Side-chain replacements in a nanobody modelled against an AsnC/Lrp ligand binding domain

The starting design is a nanobody (VHH) of 118 residues, modelled with its CDR2 and CDR3 loops against a helix of the target. That target is an AsnC/Lrp transcription regulator ligand binding domain-containing protein from a marine sediment metagenome. Nothing here is measured in a laboratory: both the structures and the effects of replacements are a model's predictions.

Target sequence: MTSSAYVLINATPQKISEVLINIRKASSVNSAYAVTGPYDIIAYIEAEDINEVGKAVVFQIQGVEGVTKTLTCMVVEV

Starting design: EVQLQESGGGLVQAGGSLRLSCAASGSIAGYPALGWYRQAPGKQREVVAVIYSDGSTDYVDSVKGRFTISRDNAKNTVYLQMNSLKPEDTAVYYCNVQRGYYDPTHEWGKGTLVTVSS

Here is the predicted structure of the unmutated complex.
């Protein structure tokens, strides 16, 4: 029915809190948190299918000022 | 590397129309997403419209029904038709190409100023 992804997000260092606030406003984003490690934020998104995940990343995540890098990890069944 | 140059900005009365063009130095046919962003004085840059390789589009709610993004791959040009302009549409408008849906690398134009007066 839906496709889910975890999006790993880097942001301009001085803008991490601002970026997190704006990411959380996105309609496809179910949750997002600032994290430790090589990325600054992880967001969990859901969309109708894999192509809609891609469009959400482009429009709703990468469209946020301050986002410098994203890595999308699609949820799979093992 | 693709270079982008916007044109078509200017001063216009509220209710008027403008058509922005973004000329690319090379082929845009292979990019999955092409877009227009804007930044008003003192505000964060916001996405306005995106057109995808499958022809579908996304618009920020404030411009739906008034703005239309389109592309001409033969001319390597992206357009933004802006109708029913409002003072809150005043901003510098930037075009943008995205190299991949999941690649955060954007290529930006230098911007064109749109001023909407009441």
């Amino acid at each position: 029915m839906t496709s889910s992804a975890y999006v790993l997000i880097n942001a301009t260092p001085q803008k991490i809190s601002e970026v997190l606030i704006n990411i959380r406003k996105a309609s496809s984003v179910n949750s997002a948190y600032a994290v430790t490690g090589p990325y600054d934020i992880i967001a969990y998104i859901e969309a109708e299918d894999i192509n809609e995940v891609g469009k959400a990343v482009v429009f709703q995540i990468q469209g946020v000022e301050g986002v410098t890098k994203t890595l999308t990890c699609m949820v799979v069944e093992v | 590397e693709v270079q982008l140059q916007e044109s078509g900005g200017g001063l216009v009365q509220a209710g008027g129309s403008l058509r922005l063009s973004c000329a690319a130095s090379g082929s845009i046919a292979g990019y999955p997403a092409l877009g227009w962003y804007r930044q008003a004085p003192g505000k964060q840059r916001e996405v306005v419209a995106v057109i995808y390789s499958d022809g579908s589009t996304d618009y920020v709610d404030s411009v739906k029904g008034r703005f239309t993004i389109s592309r001409d791959n033969a001319k390597n040009t992206v357009y933004l038709q802006m109708n029913s302009l409002k003072p809150e549409d005043t901003a510098v408008y930037y075009c943008n190409v995205q190299r991949g849906y999941y690649d955060p690398t954007h290529e930006w134009g230098k911007g064109t100023l749109v001023t909407v007066s009441s």

Numbering is sequential along each chain and follows no antibody scheme. In CDR2, Y52 lies against target K55 and V58 and hydrogen bonds to the K55 backbone, while D54 makes a salt bridge and S56 a hydrogen bond with the same lysine. Binder V47, V50 and D58 gather around target F59, with V50 also reaching V58. In CDR3, Q98 contacts target V58 and Q62, Y101 covers target G54 and K55, and Y102 touches target G54 and T72, hydrogen bonding to the G54 backbone.

Each trial makes replacements in the binder and is compared with the working design, the best one up to that point.

Trial 1. V50F, Y52Q and D54Q together are predicted to bind much more weakly. They enlarge the valine beside target V58 and F59, remove the ring lying on K55, and neutralize that lysine's salt-bridge partner. The model cannot place the variant reliably, and the loss cannot be assigned to any one replacement.

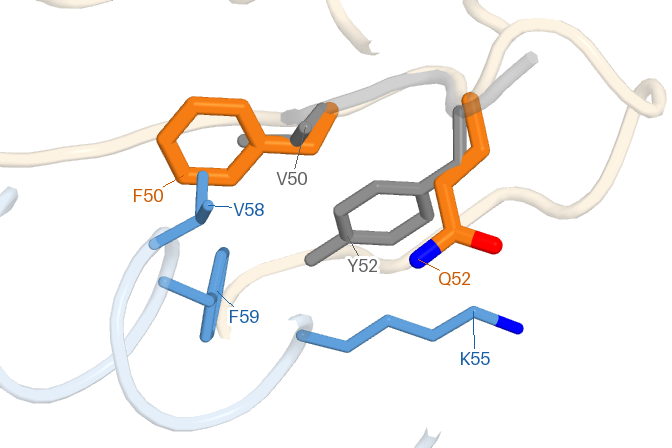
Binder Y52Q and V50F are overlaid on the earlier pose near target K55, V58 and F59, with old side chains gray, new ones orange and target residues blue. Throughout, dashed lines are the polar contacts of just the one model drawn; a bond that most other predictions lack is treated as absent in the text.

Trial 2. Y52W scores far below the working design. Tryptophan keeps an aromatic face but is bulkier and lacks the tyrosine hydroxyl, and no dependable pose emerges. The site over target K55 and V58 appears to require more than aromatic character.

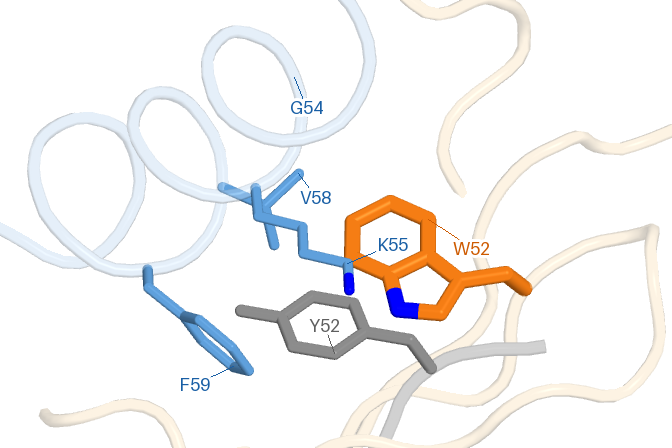
Binder Y52W is shown with target G54, K55, V58 and F59.

Trial 3. A33D is expected to reduce affinity. This CDR1 alanine only grazes target V58. The variant's placement is uncertain, but a carboxylate beside a valine would plausibly shed water without gaining a polar partner.

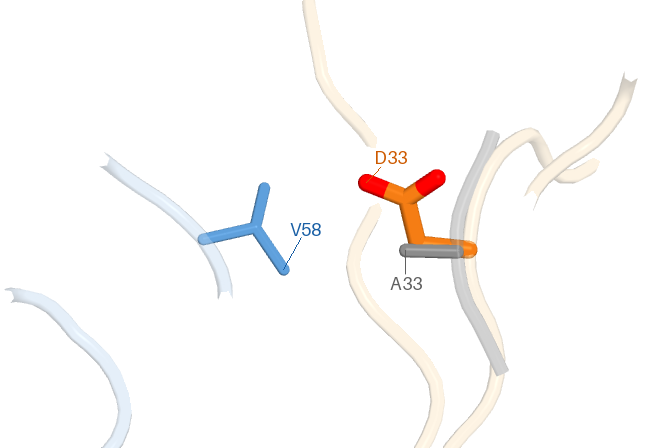
Binder A33D is overlaid on the earlier pose beside target V58.

Trial 4. With A33I, Y102W and H106L, the nanobody is predicted to bind more tightly. I33 rests against target V58, which alanine hardly reached. W102 loses the tyrosine's hydrogen bond to the target G54 backbone but keeps contact with G54 and T72 and adds V53. L106 has no persistent contact, where histidine brushed target Q62. Fuller nonpolar packing is a reasonable explanation, although the individual contributions are unresolved. All three replacements enter the working design.

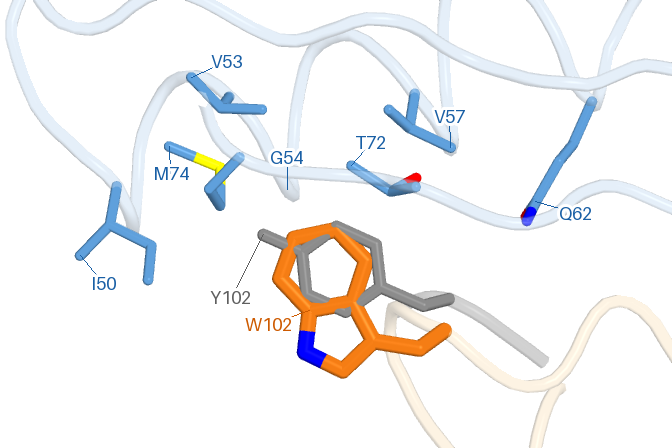
Binder Y102W is shown among target I50, V53, G54, V57, Q62, T72 and M74.

Trial 5. The combination of V50D, Y52Q and W102H is much less likely to bind, by the model. It puts a charge where valine met target F59, takes the ring away from K55 and V58, and shrinks the side chain covering V53, G54 and T72. No pose is well defined, and any of these losses of nonpolar surface could contribute.

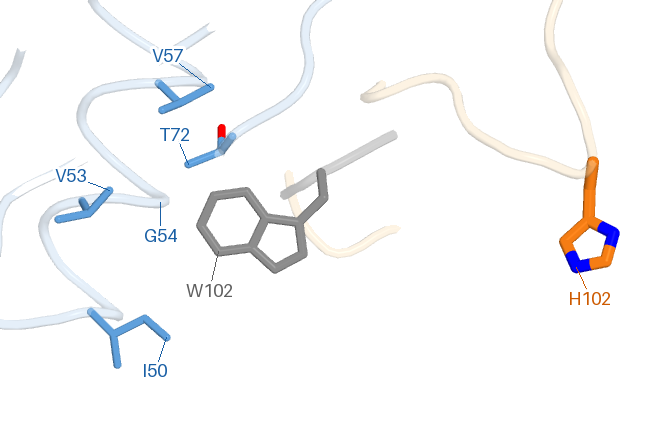
Binder W102H is overlaid on the earlier pose near target I50, V53, G54, V57 and T72.

Trial 6. S56R is expected to hurt substantially. The CDR2 serine hydrogen bonds to target K55, whereas arginine would bring a long, positive side chain toward that positive residue. Repulsion or crowding is plausible, though the model offers no firm structure to confirm either.

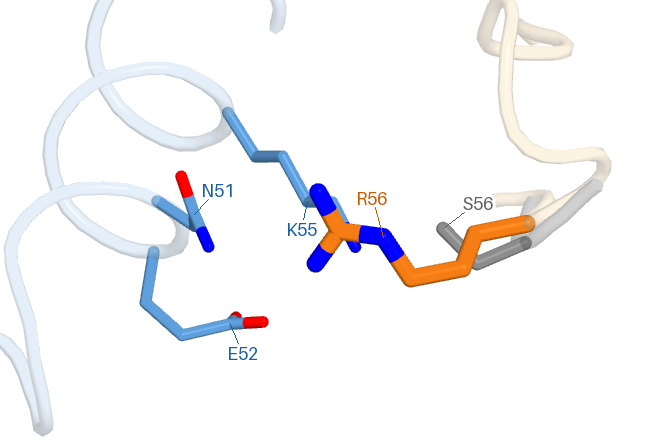
Binder S56R is overlaid on the earlier pose near target N51, E52 and K55.

Trial 7. Together, D54E, S56G and Q98R score below the working design. The first lengthens the acid paired with target K55, the second removes a hydroxyl bonded to that lysine, and the third changes the hydrogen-bond partner of target Q62. With the pose unresolved, their effects cannot be separated.

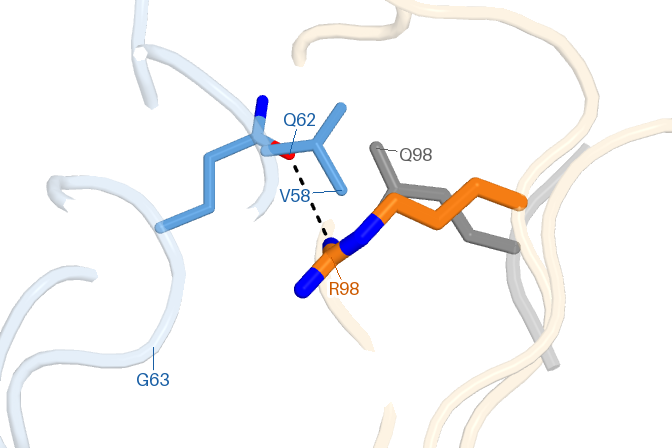
Binder Q98R is shown with target V58, Q62 and G63.

Trial 8. S56E leaves predicted affinity about the same. The hydrogen bond to target K55 becomes a salt bridge. Elsewhere, binder Q39 gains a hydrogen bond to target E65, V50 reaches target V58 and W102 reaches target M74, while Y52 loses its bond to the K55 backbone. Taken with S56R, this suggests that the position accepts a long side chain if its charge suits the lysine. The working design keeps S56.

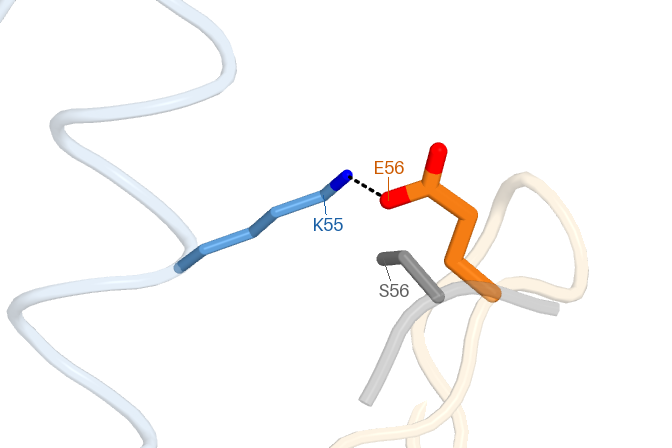
Binder S56E is shown beside target K55.

Trial 9. For D58G, the model predicts much weaker binding. Although charged, this CDR2 aspartate contributes by lying against the ring of target F59, and the glycine variant has no reliable placement. Glycine removes that surface and may also loosen the local backbone.

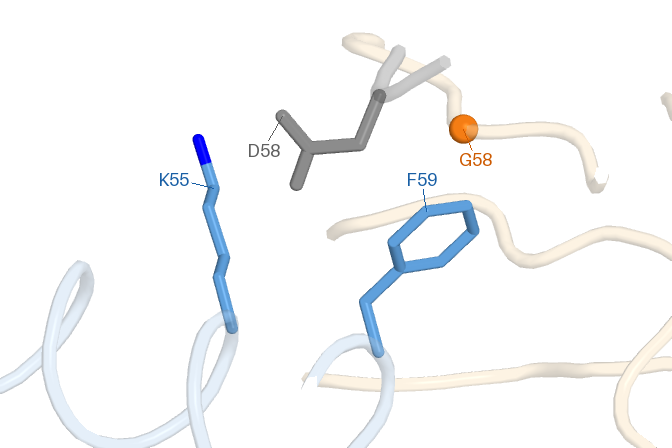
Binder D58G is shown with target K55 and F59.

Trial 10. V50D, Y101G and P104Y jointly score far below the working design. Besides placing a charge at target F59, they remove the ring covering G54, K55 and V58 and replace a rigid proline that touches K69. The model finds no convincing arrangement, so lost packing and altered CDR3 shape both remain possible causes.

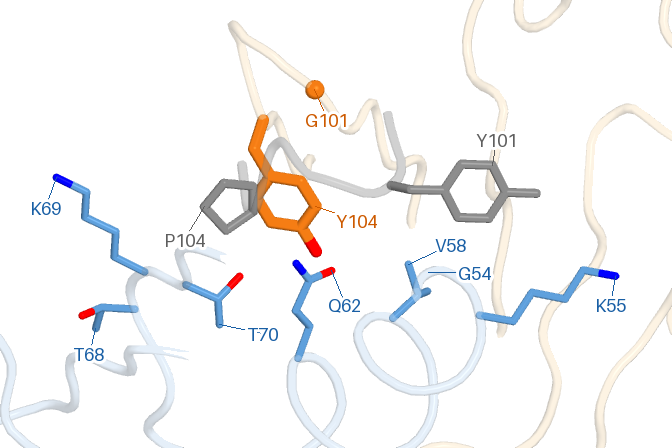
Binder Y101G and P104Y are overlaid on the earlier pose near target G54, K55, V58, Q62, T68, K69 and T70.

Trial 11. Y101T is expected to reduce affinity sharply. The tyrosine spans target G54, K55 and V58, and a glycine in a helix leaves room for a flat ring to approach closely. Threonine, for which no pose is trustworthy, probably cannot cover this surface.

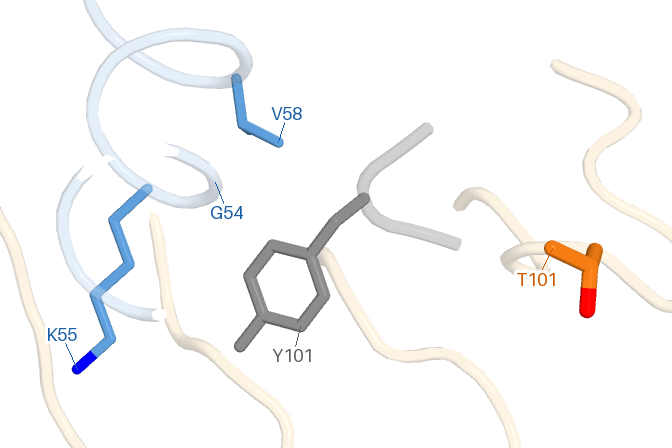
Binder Y101T is overlaid on the earlier pose near target G54, K55 and V58.

Trial 12. Y52Q alone makes the nanobody far less likely to bind, by the model. Glutamine can form hydrogen bonds but offers no aromatic face to target K55 and V58, and the pose becomes uncertain. This replacement could by itself account for trials 1 and 5, which therefore say little about their other replacements.

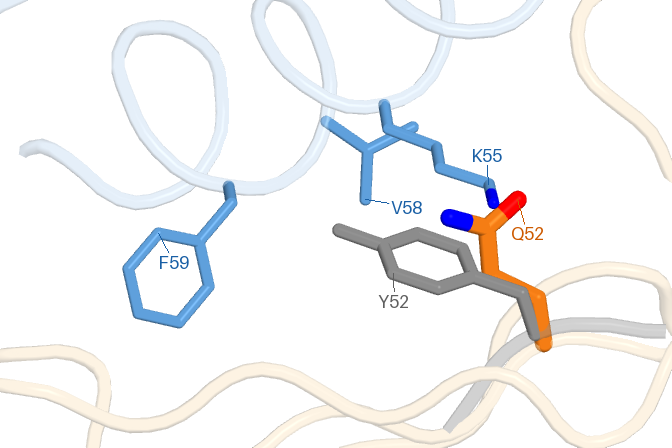
Binder Y52Q is overlaid on the earlier pose near target K55, V58 and F59.

Trial 13. G30L scores about level with the working design. Neither glycine nor leucine at this CDR1 position keeps contact with the target, so the added nonpolar surface apparently has nothing to meet. G30 stays.

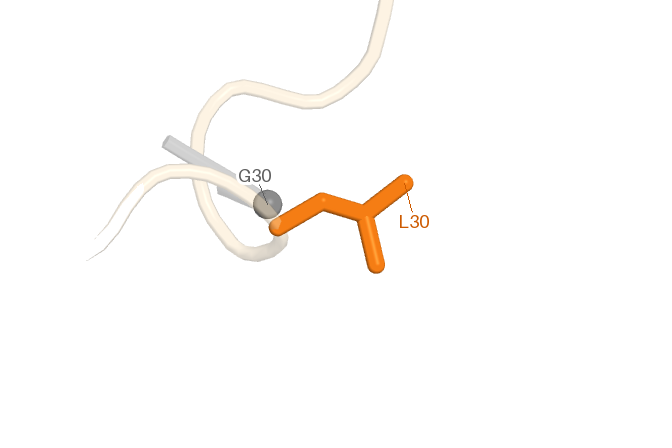
Binder G30L is shown with no target residue close enough to draw.

Trial 14. D54I, Y59R and Q98G are together expected to hurt greatly. They remove the acid paired with target K55 and the amide bonded to Q62, and introduce a positive charge where tyrosine skimmed target F59. The lost polar contacts may be responsible, but the variant has no settled pose and no single cause is established.

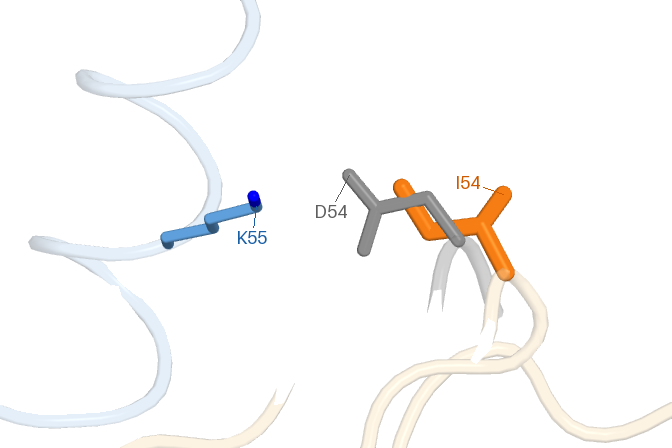
Binder D54I is overlaid on the earlier pose beside target K55.

Trial 15. R99S is predicted to bind much more tightly. Neither residue at this CDR3 position makes lasting contact with the target, so direct contacts do not explain the gain. Elsewhere, framework Q39 gains a hydrogen bond to target E65, framework R45 gains one to the target G63 backbone, and V50 reaches target V58. The hydrogen bonds from Y52 to the K55 backbone and from Q98 to Q62 disappear, as does Y101's contact with K55. Removing a bulky, charged side chain may let the loop settle differently, although several of these shifts also accompanied S56E without benefit. S99 joins the working design.

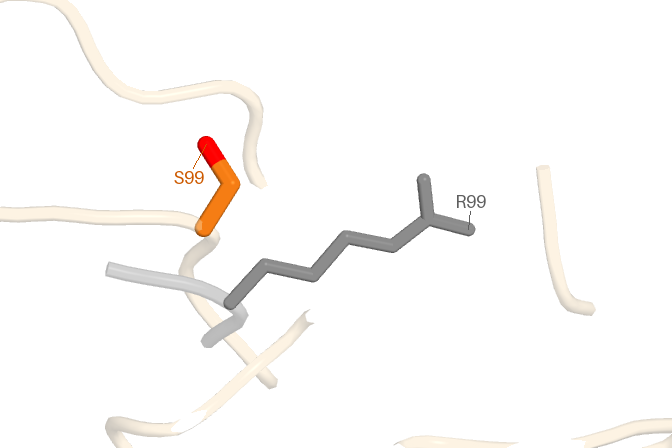
Binder R99S is shown with no target residue near enough to draw.

Trial 16. With Y52F, the design scores far lower. Only the hydroxyl is removed, yet the model no longer finds a secure pose. In the working design Y52 lies against target K55 and V58 without its earlier hydrogen bond, so these contacts do not explain the loss. Together with the tryptophan and glutamine variants, the result suggests a need for both the ring and the hydroxyl of tyrosine.

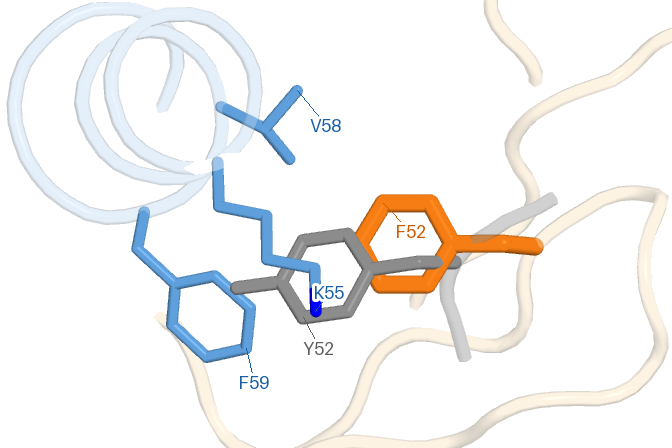
Binder Y52F is shown with target K55, V58 and F59.

Trial 17. D103E is expected to leave affinity essentially unchanged. Both acids in this CDR3 position form a salt bridge with target K69 and rest against L71. The flexible lysine presumably accommodates the extra methylene group. D103 is retained.

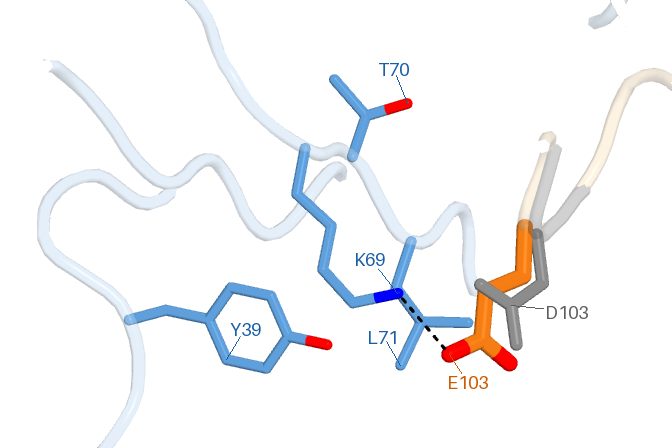
Binder D103E is shown with target Y39, K69, T70 and L71.

Trial 18. Y101Q is predicted to bind far more weakly. The tyrosine now covers target G54 and V58, and the glutamine variant cannot be positioned with confidence. Since both threonine and the longer glutamine fare poorly, the broad ring probably matters more than reach or polarity alone.

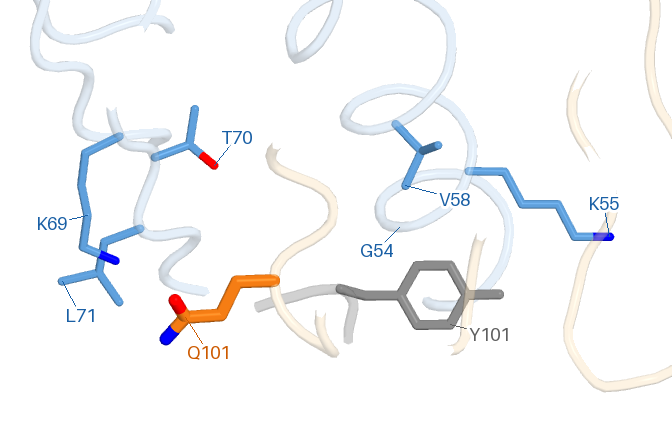
Binder Y101Q is overlaid on the earlier pose near target G54, K55, V58, K69, T70 and L71.

The best design overall carries A33I, Y102W and H106L from trial 4 and R99S from trial 15. It scores far above the starting design, and its interface is predicted with confidence.

Final design: EVQLQESGGGLVQAGGSLRLSCAASGSIAGYPILGWYRQAPGKQREVVAVIYSDGSTDYVDSVKGRFTISRDNAKNTVYLQMNSLKPEDTAVYYCNVQSGYWDPTLEWGKGTLVTVSS

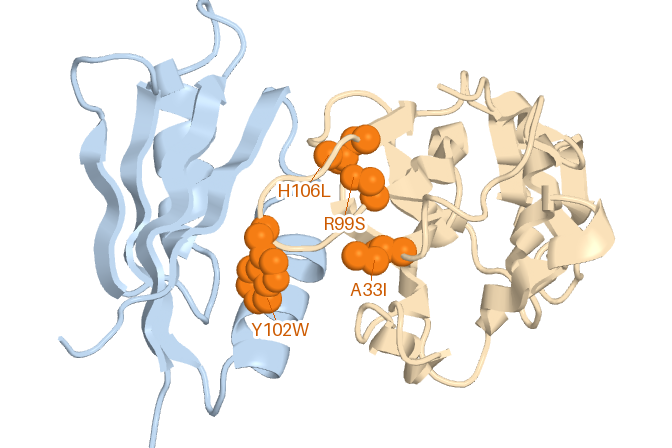
The whole final complex is shown with the target pale blue, the binder pale orange and side chains that differ from the start as orange spheres.

The predictions favor a binder that covers the target's helical patch of G54, V58 and F59 with closely fitted side chains. Tyrosine is preferred at binder positions 52 and 101, supported by nonpolar I33, V47 and V50, and by D58 against target F59. W102, introduced as part of a group, covers target I50, G54, T72 and M74 and makes a backbone-to-backbone hydrogen bond with T72 in the strand.

Around this core, the modelled interface pairs target lysines with acids or hydroxyls: binder D54 and S56 meet K55, and D103 meets K69. Glutamate serves about equally at 56 and 103. Binder Q98 and L106 rest against target Q62, and framework Y37, Q39, Q44 and R45 extend the contact to target G63, E65 and E18, though these framework positions are untested. At binder position 99, serine is strongly favored over arginine despite making no steady contact.

The predictions argue against replacing either tyrosine, even with another aromatic residue at 52. They also disfavor a positive charge at binder position 56, an acid at 33 and glycine at 58.